Target, a SinR-like protein from Pseudomonadota (possibly a single domain of it): MATTANYFMVFIKRNTSATLEDVKEKMNQALDWYRVQETLWIVYSTSDAEKLYARLSPLVKDEGSLFICKLDVNARQGWMGKDFWSWLRREDPKSQDKQ

Starting binder, a nanobody (VHH): QVQLVESGGGLVQAGGSLRLSCAASGRTLRNFRMGWFRQAPGKEREIVGAIRWSGNPTYYADSVRGRVTISRDYAQNTVYLQMNSLKPEDTAVYYCAAWDADYDVRLGDVKDVDYWGQGTQVTVSS

Predicted structure:
Amino acid sequence: MATTANYFMVFIKRNTSATLEDVKEKMNQALDWYRVQETLWIVYSTSDAEKLYARLSPLVKDEGSLFICKLDVNARQGWMGKDFWSWLRREDPKSQDKQ
Amino acid sequence: QVQLVESGGGLVQAGGSLRLSCAASGRTLRNFRMGWFRQAPGKEREIVGAIRWSGNPTYYADSVRGRVTISRDYAQNTVYLQMNSLKPEDTAVYYCAAWDADYDVRLGDVKDVDYWGQGTQVTVSS
């Protein structure tokens, strides 16, 4: 039976004691992710928002912030770089010469 | 149905290099996390490394860090493990692995792997 994955917006402001590598370790539990900017990630995951929250909350519970929302990526519009759109569409990145 | 087939194993002298390949049939691997495990005689199967769909490696075991590289070829539906500066302790059966879901406990937990290859033997002589 095929497992359903969804895109989630994750806003995460980590505790001062938590490192970027701590966050990446948790993000790597998901199938994939794209870090849009310092606190904003899009996560491709077979977990629901509650499970994603439980996964990440240890990194924010002292003085951080964590907000997770499932995205309807088909209702989208924006001005972003090519690598973001390729990632979001799950397109094969190989077709061009790699830098 | 996904079948994973490893190739490229063999006998090599210490200090040498090998490139292992894992070809998938049945379905494309574009939505899977992929990785490599190995099992030395008398030891438990252990993770070597993993790579996200987007082609960025996410993990290398400390025992191989700096000596191996995992990469993907999407057109060939293939994942590679390049091993350099091989040591006798790298002798093992190497297995390709695919995950089609998040993992809950830890990346190296064999119970979380959805598809396994049959394995390819790597033997490093001193």

The site on the target combines helical residues (Glu25, Asn28, Gln29, Arg55, Trp87), strand residues (Leu31 to Trp33, Tyr44, Ser45) and loops around Thr3, Thr46 and Arg90 to Pro93. Residues are numbered sequentially along each chain, not by an antibody scheme.

All structures and binding changes here are computed predictions, and none has been measured. Each design is made from the best one so far, called the reference, and compared with it. The starting nanobody is the first reference.

## Design 1: positions 52 and 103

Replacing binder Arg52 with Leu and Tyr103 with Ser is predicted to be very harmful. In the reference, Arg52 of CDR2 forms a salt bridge with target Asp32 and hydrogen-bonds to the Trp33 backbone, while Tyr103 of CDR3 rests against target Asn28 and Gln29. Leucine cannot supply those polar bonds, and serine offers little packing surface. The variant has no reliable pose, and either replacement could be responsible.

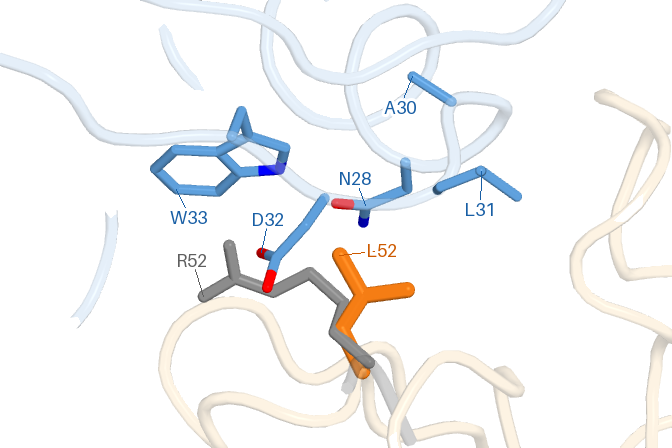
Binder Arg52 to Leu near target Asp32 and Trp33, with the old side chain gray, the new one orange and target residues blue. The close-ups each come from a single predicted structure, whose polar contacts are dashed; the discussion ignores those that don't recur across predictions.

## Design 2: positions 100 and 104

Together, Asp100 to Ser and Asp104 to Ser in the binder's CDR3 are predicted to be neutral. Position 100 only grazes target Thr3, Leu31 and Thr46 with either side chain. Ser104 gives up a salt bridge to target Lys51 and a backbone hydrogen bond to Gln29, which suggests that these are dispensable. The reference is unchanged.

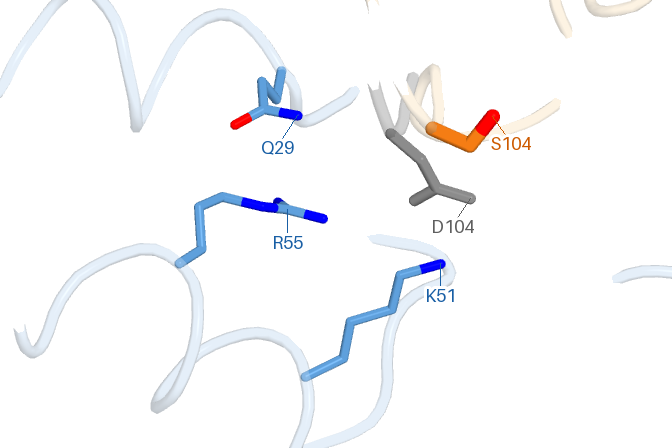
Binder Asp104 to Ser, with target Gln29, Lys51 and Arg55.

## Design 3: position 53

With binder Trp53 to Gln alone, computed binding goes down sharply. The CDR2 tryptophan lies against target Trp87, Arg90 and Glu91, and the variant cannot be placed with confidence. A flexible amide probably cannot stand in for the broad, rigid ring.

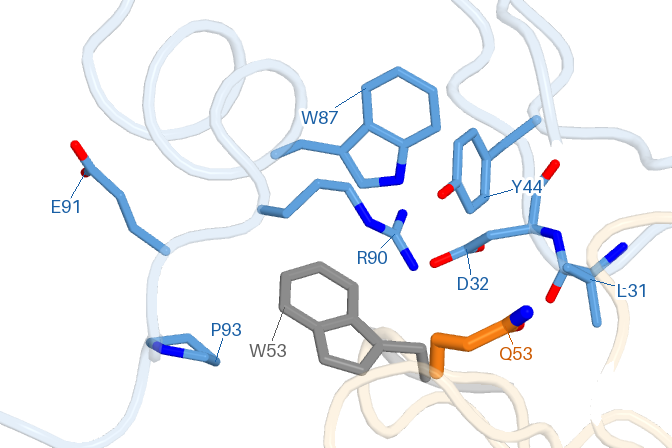
Binder Trp53 to Gln, laid onto the earlier pose near target Trp87, Arg90 and Glu91.

## Design 4: positions 58 and 102

The binder replacements Thr58 to Ser and Asp102 to Asn are computed to be highly unfavorable. Thr58 of CDR2 simply touches target Asn28. Asp102 of CDR3 hydrogen-bonds to target Ser45, Thr46 and Ser47 and forms a salt bridge with Arg55. Asparagine keeps the shape but removes the charge, making it the likelier cause, although it is not tested alone and no dependable pose emerges.

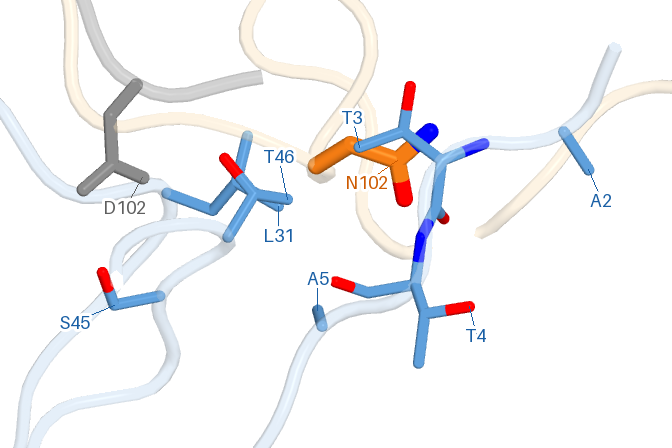
Binder Asp102 to Asn, laid onto the earlier pose near target Leu31, Ser45 and Thr46.

## Design 5: positions 100 and 101

Predicted affinity rises with Asp100 to Trp and Ala101 to Gly in the binder's CDR3. Where aspartate hardly reached the target, Trp100 packs against Ala5, Leu31 and Thr46 and hydrogen-bonds to the Thr3 backbone. Gly101 loses alanine's packing on target Thr46. The ring plausibly covers an underused, partly nonpolar patch while glycine gives the loop room, but their contributions cannot be separated.

Elsewhere, binder Arg30 gains a salt bridge to target Asp92 and binder Asn31 settles against target Tyr44, while CDR2 exchanges some hydrogen bonds. This design becomes the reference.

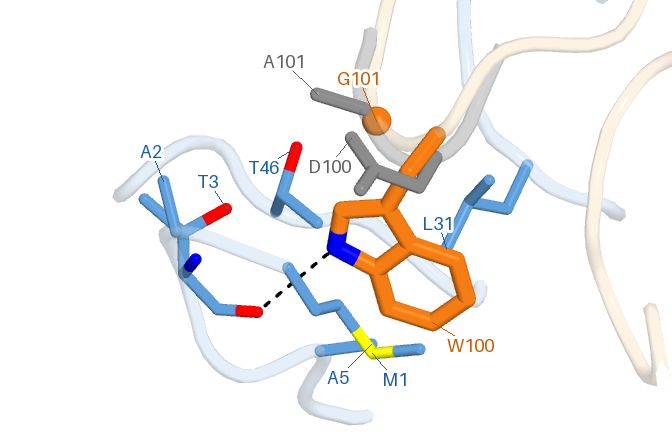
Binder Asp100 to Trp and Ala101 to Gly, with target Thr3, Ala5, Leu31 and Thr46.

## Design 6: positions 31 and 54

Binder Asn31 to Gly with Ser54 to Asp is predicted to be strongly deleterious. Asn31 of CDR1 lies against target Tyr44 and hydrogen-bonds to Arg90, and Ser54 of CDR2 hydrogen-bonds to target Asp32. Glycine removes one side chain, and aspartate would bring negative charge next to an acid. Both could matter, but the pose is too uncertain to tell.

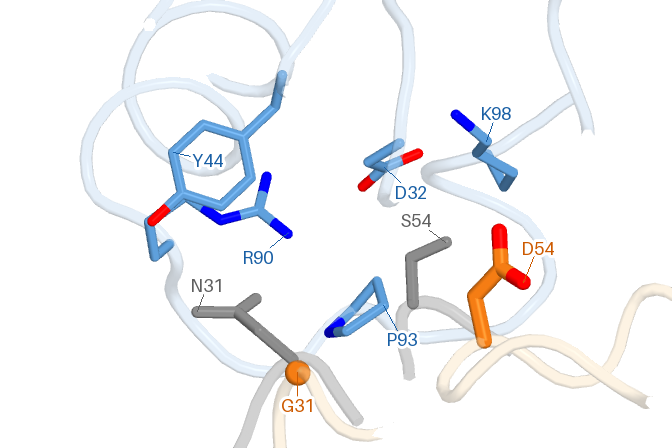
Binder Asn31 to Gly and Ser54 to Asp, with target Asp32, Tyr44 and Arg90.

## Design 7: position 31

Computed binding goes down when binder Asn31 is replaced by Tyr. The ring still touches target Arg90 but loses the hydrogen bond to it and the packing on Tyr44. Binder Trp53 also comes away from target Glu91 and Pro93. Tyrosine seems too bulky to sit where asparagine does.

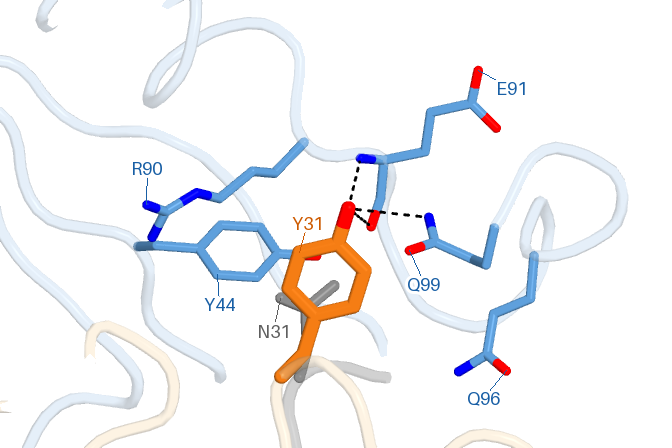
Binder Asn31 to Tyr, with target Tyr44, Arg90 and Glu91.

## Design 8: positions 31 and 100

Combining Asn31 to Gly and Trp100 to Tyr in the binder is computed to be unfavorable. Gly31 loses the contacts with target Tyr44 and Arg90. Tyr100 packs on target Thr3 and Leu31 and hydrogen-bonds to Tyr44, but no longer covers Ala5 and Thr46 or bonds to the Thr3 backbone. Binder Trp53 loses packing too. Either replacement could account for the decline.

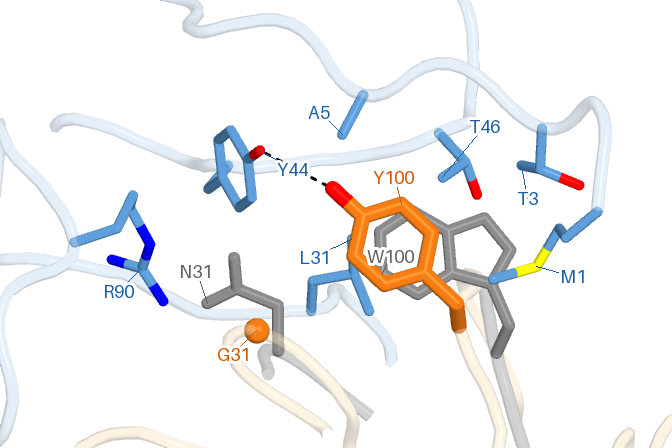
Binder Trp100 to Tyr and Asn31 to Gly, with target Thr3, Ala5, Leu31, Tyr44 and Arg90.

## Design 9: positions 30 and 101

Predicted affinity falls steeply with binder Arg30 to Tyr and Gly101 to Asn, and no trustworthy pose is found. Arg30 of CDR1 hydrogen-bonds to the backbone of target Arg90 and pairs with Asp92, a charge interaction that tyrosine cannot make. Asn101 may also crowd the CDR3 loop beside target Leu31 and Thr46.

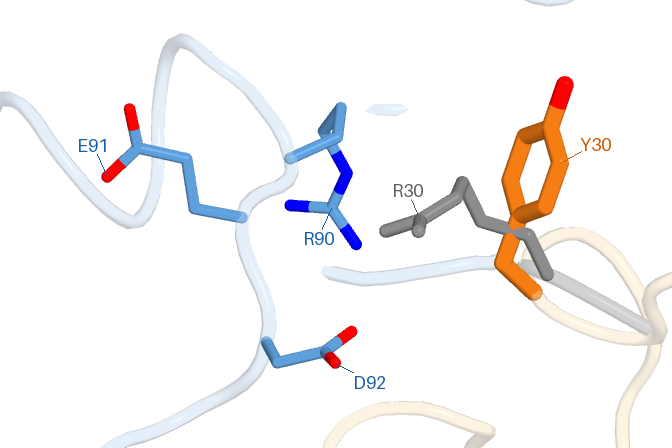
Binder Arg30 to Tyr, laid onto the earlier pose near target Arg90, Glu91 and Asp92.

## Design 10: positions 54 and 102

The binder pair Ser54 to Gly and Asp102 to Tyr is predicted to be very harmful. Glycine lacks the hydroxyl that can bond to target Asp32. Tyrosine puts a large neutral ring where a compact carboxylate engages target Ser45, Thr46, Ser47 and Arg55. Without a convincing pose, both explanations remain inferences.

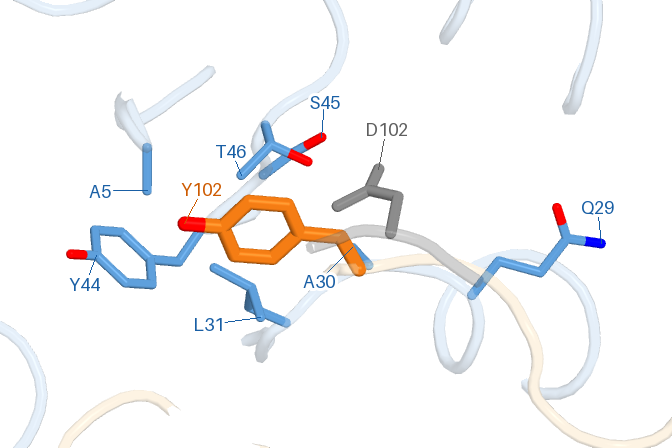
Binder Asp102 to Tyr, laid onto the earlier pose near target Gln29, Ala30, Ser45 and Thr46.

## Design 11: position 101

On its own, binder Gly101 to Met is predicted to be strongly deleterious. Methionine only brushes target Leu31 and Thr46, as glycine does, so the local contacts do not explain the loss. Farther away, binder Trp53 loses its packing on target Arg90, Glu91 and Pro93. A long side chain may distort CDR3 or shift the whole nanobody.

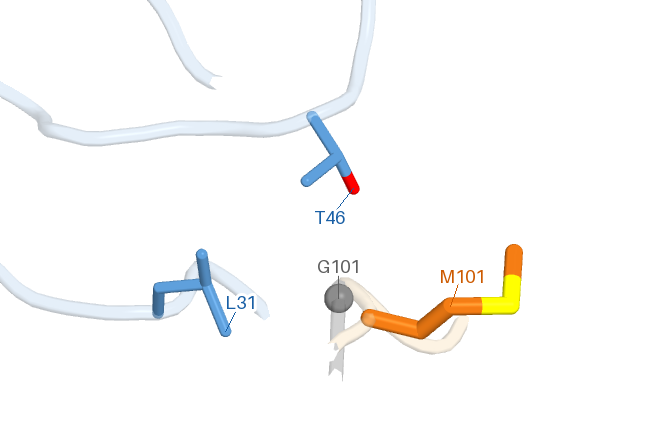
Binder Gly101 to Met, with target Leu31 and Thr46.

## Design 12: position 103

Binder Tyr103 to Ile is predicted to be beneficial. Both residues make the same backbone-to-backbone hydrogen bond with target Gln29, so the gain is not evident locally. Binder Arg52 regains its bond to the target Trp33 backbone, binder Ser54 its backbone bond to target Asp32, and framework Tyr74 its packing on target Asp92. Against that, binder Arg52 releases target Asn28, and binder Trp53 leaves target Arg90 and Glu91.

The branched side chain may help the nanobody seat better. This design becomes the reference, carrying Trp100, Gly101 and Ile103.

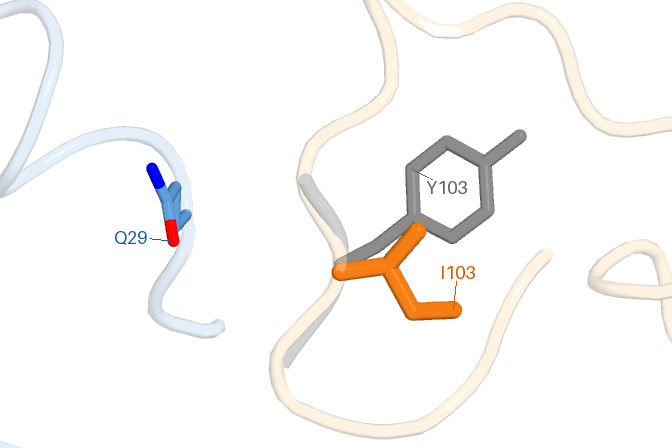
Binder Tyr103 to Ile beside target Gln29.

## Design 13: positions 102 and 106

With Asp102 to Ser and Arg106 to Ser in the binder's CDR3, computed binding drops heavily and the pose becomes unreliable. Asp102 pairs with target Arg55 and Arg106 with target Glu25, and serine can sustain neither salt bridge. It is probably also too short for the hydrogen-bond network around target Ser45 to Ser47.

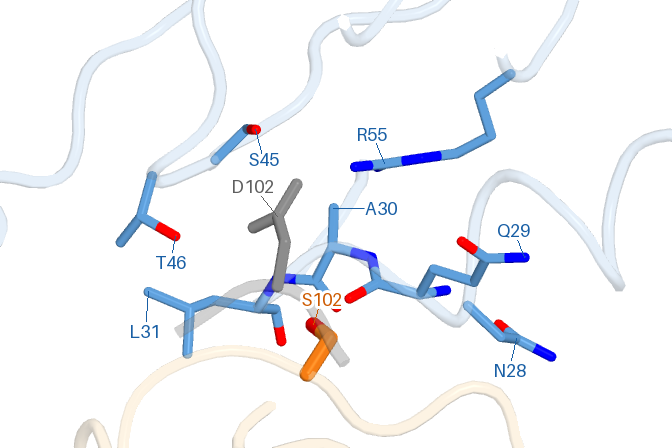
Binder Asp102 to Ser, laid onto the earlier pose near target Ser45, Thr46 and Arg55.

## Design 14: position 30

The single binder replacement Arg30 to Leu is computed to be highly unfavorable. Leucine makes only glancing contact with target Arg90 and Asp92, losing both the hydrogen bond and the salt bridge. This target loop appears to need a long, positively charged donor, which also fits the result with tyrosine in design 9.

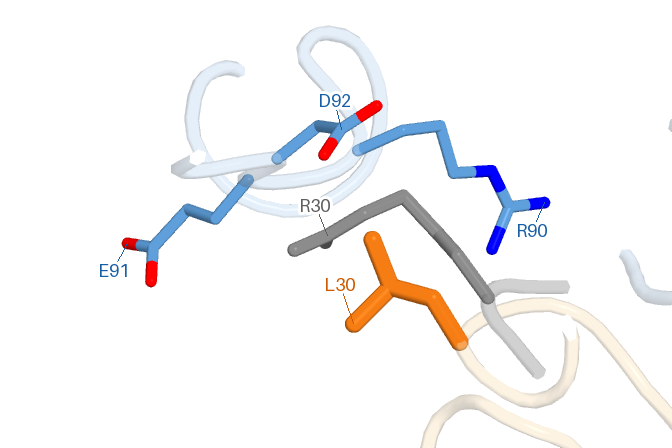
Binder Arg30 to Leu, with target Arg90, Glu91 and Asp92.

## Design 15: positions 103 and 106

Predicted affinity falls with binder Ile103 to Tyr and Arg106 to Pro. Proline loses the salt bridge to target Glu25 and makes no lasting contact. Tyr103 keeps its backbone bonding to target Gln29, and binder Asp104 pairs with target Lys51, but the CDR2 hydrogen bonds regained in design 12 disappear. Since restoring tyrosine already undoes that design's gain, the cost of proline is unclear.

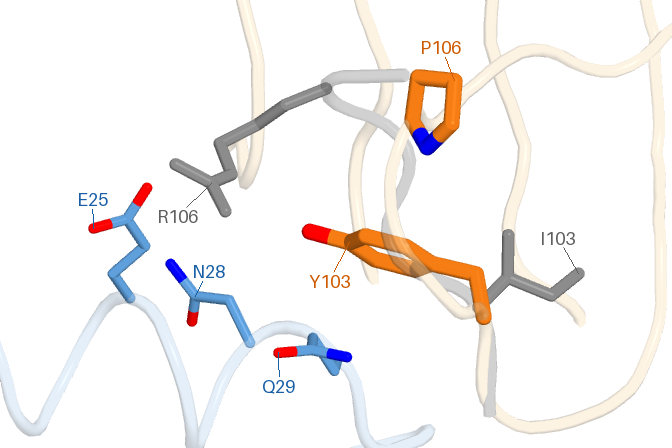
Binder Ile103 to Tyr and Arg106 to Pro, with target Glu25, Asn28 and Gln29.

## Design 16: positions 52 and 103

Binder Arg52 to Glu together with Ile103 to Leu is predicted to be severely harmful, leaving no credible pose. Glutamate would turn the salt bridge with target Asp32 into a repulsion. Leucine could in principle keep the backbone bond to target Gln29, so the charge reversal is the likelier cause, though it is not isolated.

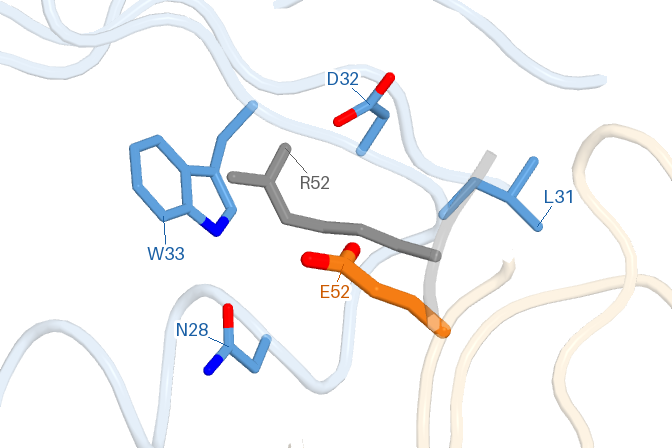
Binder Arg52 to Glu, with target Leu31, Asp32 and Trp33.

## Design 17: position 31

Binder Asn31 to Ser is predicted to be harmless, with no clear gain. Serine keeps the packing on target Tyr44 and the hydrogen bond to Arg90, and binder Arg30 now packs on target Arg90. A small polar side chain seems sufficient here. The reference retains Asn31.

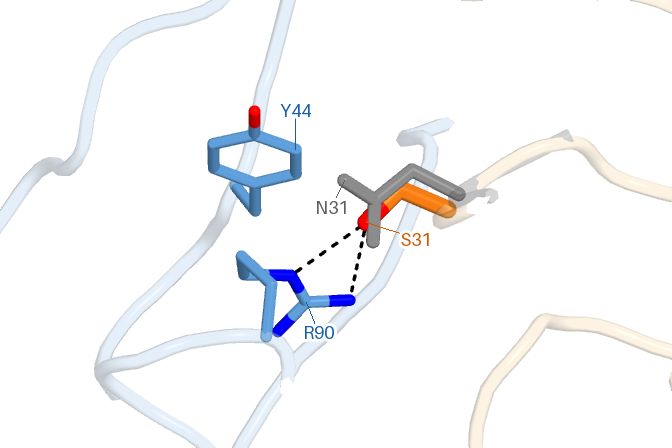
Binder Asn31 to Ser, with target Tyr44 and Arg90.

## Design 18: positions 53 and 103

Computed binding goes far down with binder Trp53 to Arg and Ile103 to Tyr, and the variant has no well-defined pose. Trp53 rests on target Asp92 in the reference, and position 103 bonds through its backbone to target Gln29. Tyr103 alone makes a smaller difference, as design 12 shows. This points toward the loss of the tryptophan ring, in line with design 3.

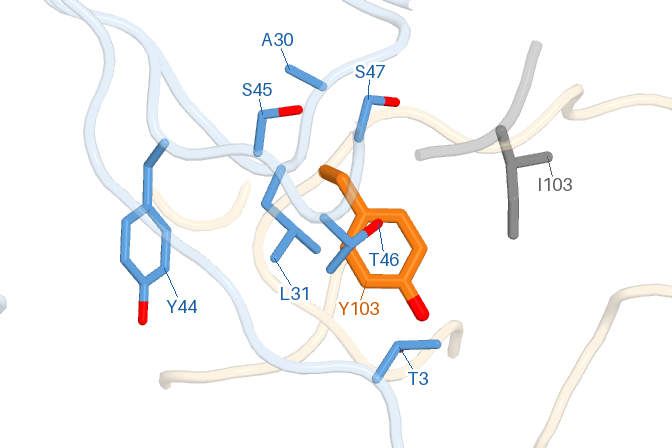
Binder Ile103 to Tyr, laid onto the earlier pose with target Ala30, Leu31, Ser45 and Thr46.

## The best design and what the target wants

The best overall is design 12, which carries Asp100 to Trp, Ala101 to Gly and Tyr103 to Ile. Its predicted binding is far better than that of the starting nanobody, with moderate confidence in the modelled interface.

Final sequence: QVQLVESGGGLVQAGGSLRLSCAASGRTLRNFRMGWFRQAPGKEREIVGAIRWSGNPTYYADSVRGRVTISRDYAQNTVYLQMNSLKPEDTAVYYCAAWWGDIDVRLGDVKDVDYWGQGTQVTVSS

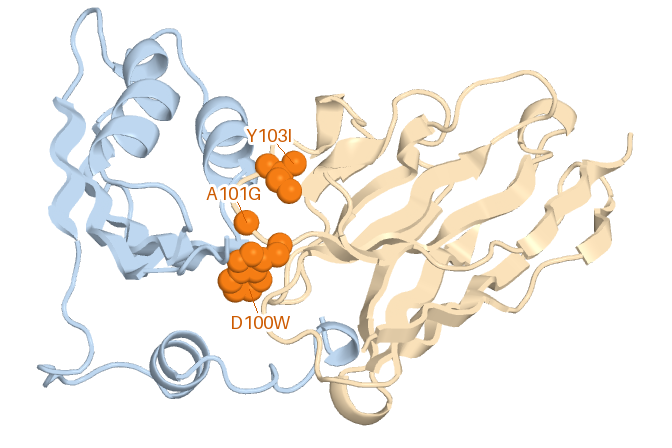
The whole final complex, with the target pale blue, the binder pale orange and side chains that differ from the start as orange spheres.

The predictions favor keeping binder Arg30 against target Arg90 and Asp92, and the Trp53 ring beside the same loop. They also favor binder Arg52 and Ser54 facing target Asp32, and binder Asp102 among target Ser45, Thr46, Ser47 and Arg55, although these positions are changed only in pairs.

In CDR3, the preferred combination is a large aromatic at 100 over target Ala5, Leu31 and Thr46, glycine at 101, and isoleucine at 103 with its backbone bonded to target Gln29. Binder position 31 suits a small polar residue, Asn or Ser. Position 104 appears tolerant, while the value of binder Arg106 against target Glu25 is unresolved.

The predictions argue against removing the binder's charge at 30, 52 or 102, placing an acid opposite target Asp32, exchanging Trp53 for a flexible polar residue, or putting a bulky side chain at binder position 31 or 101.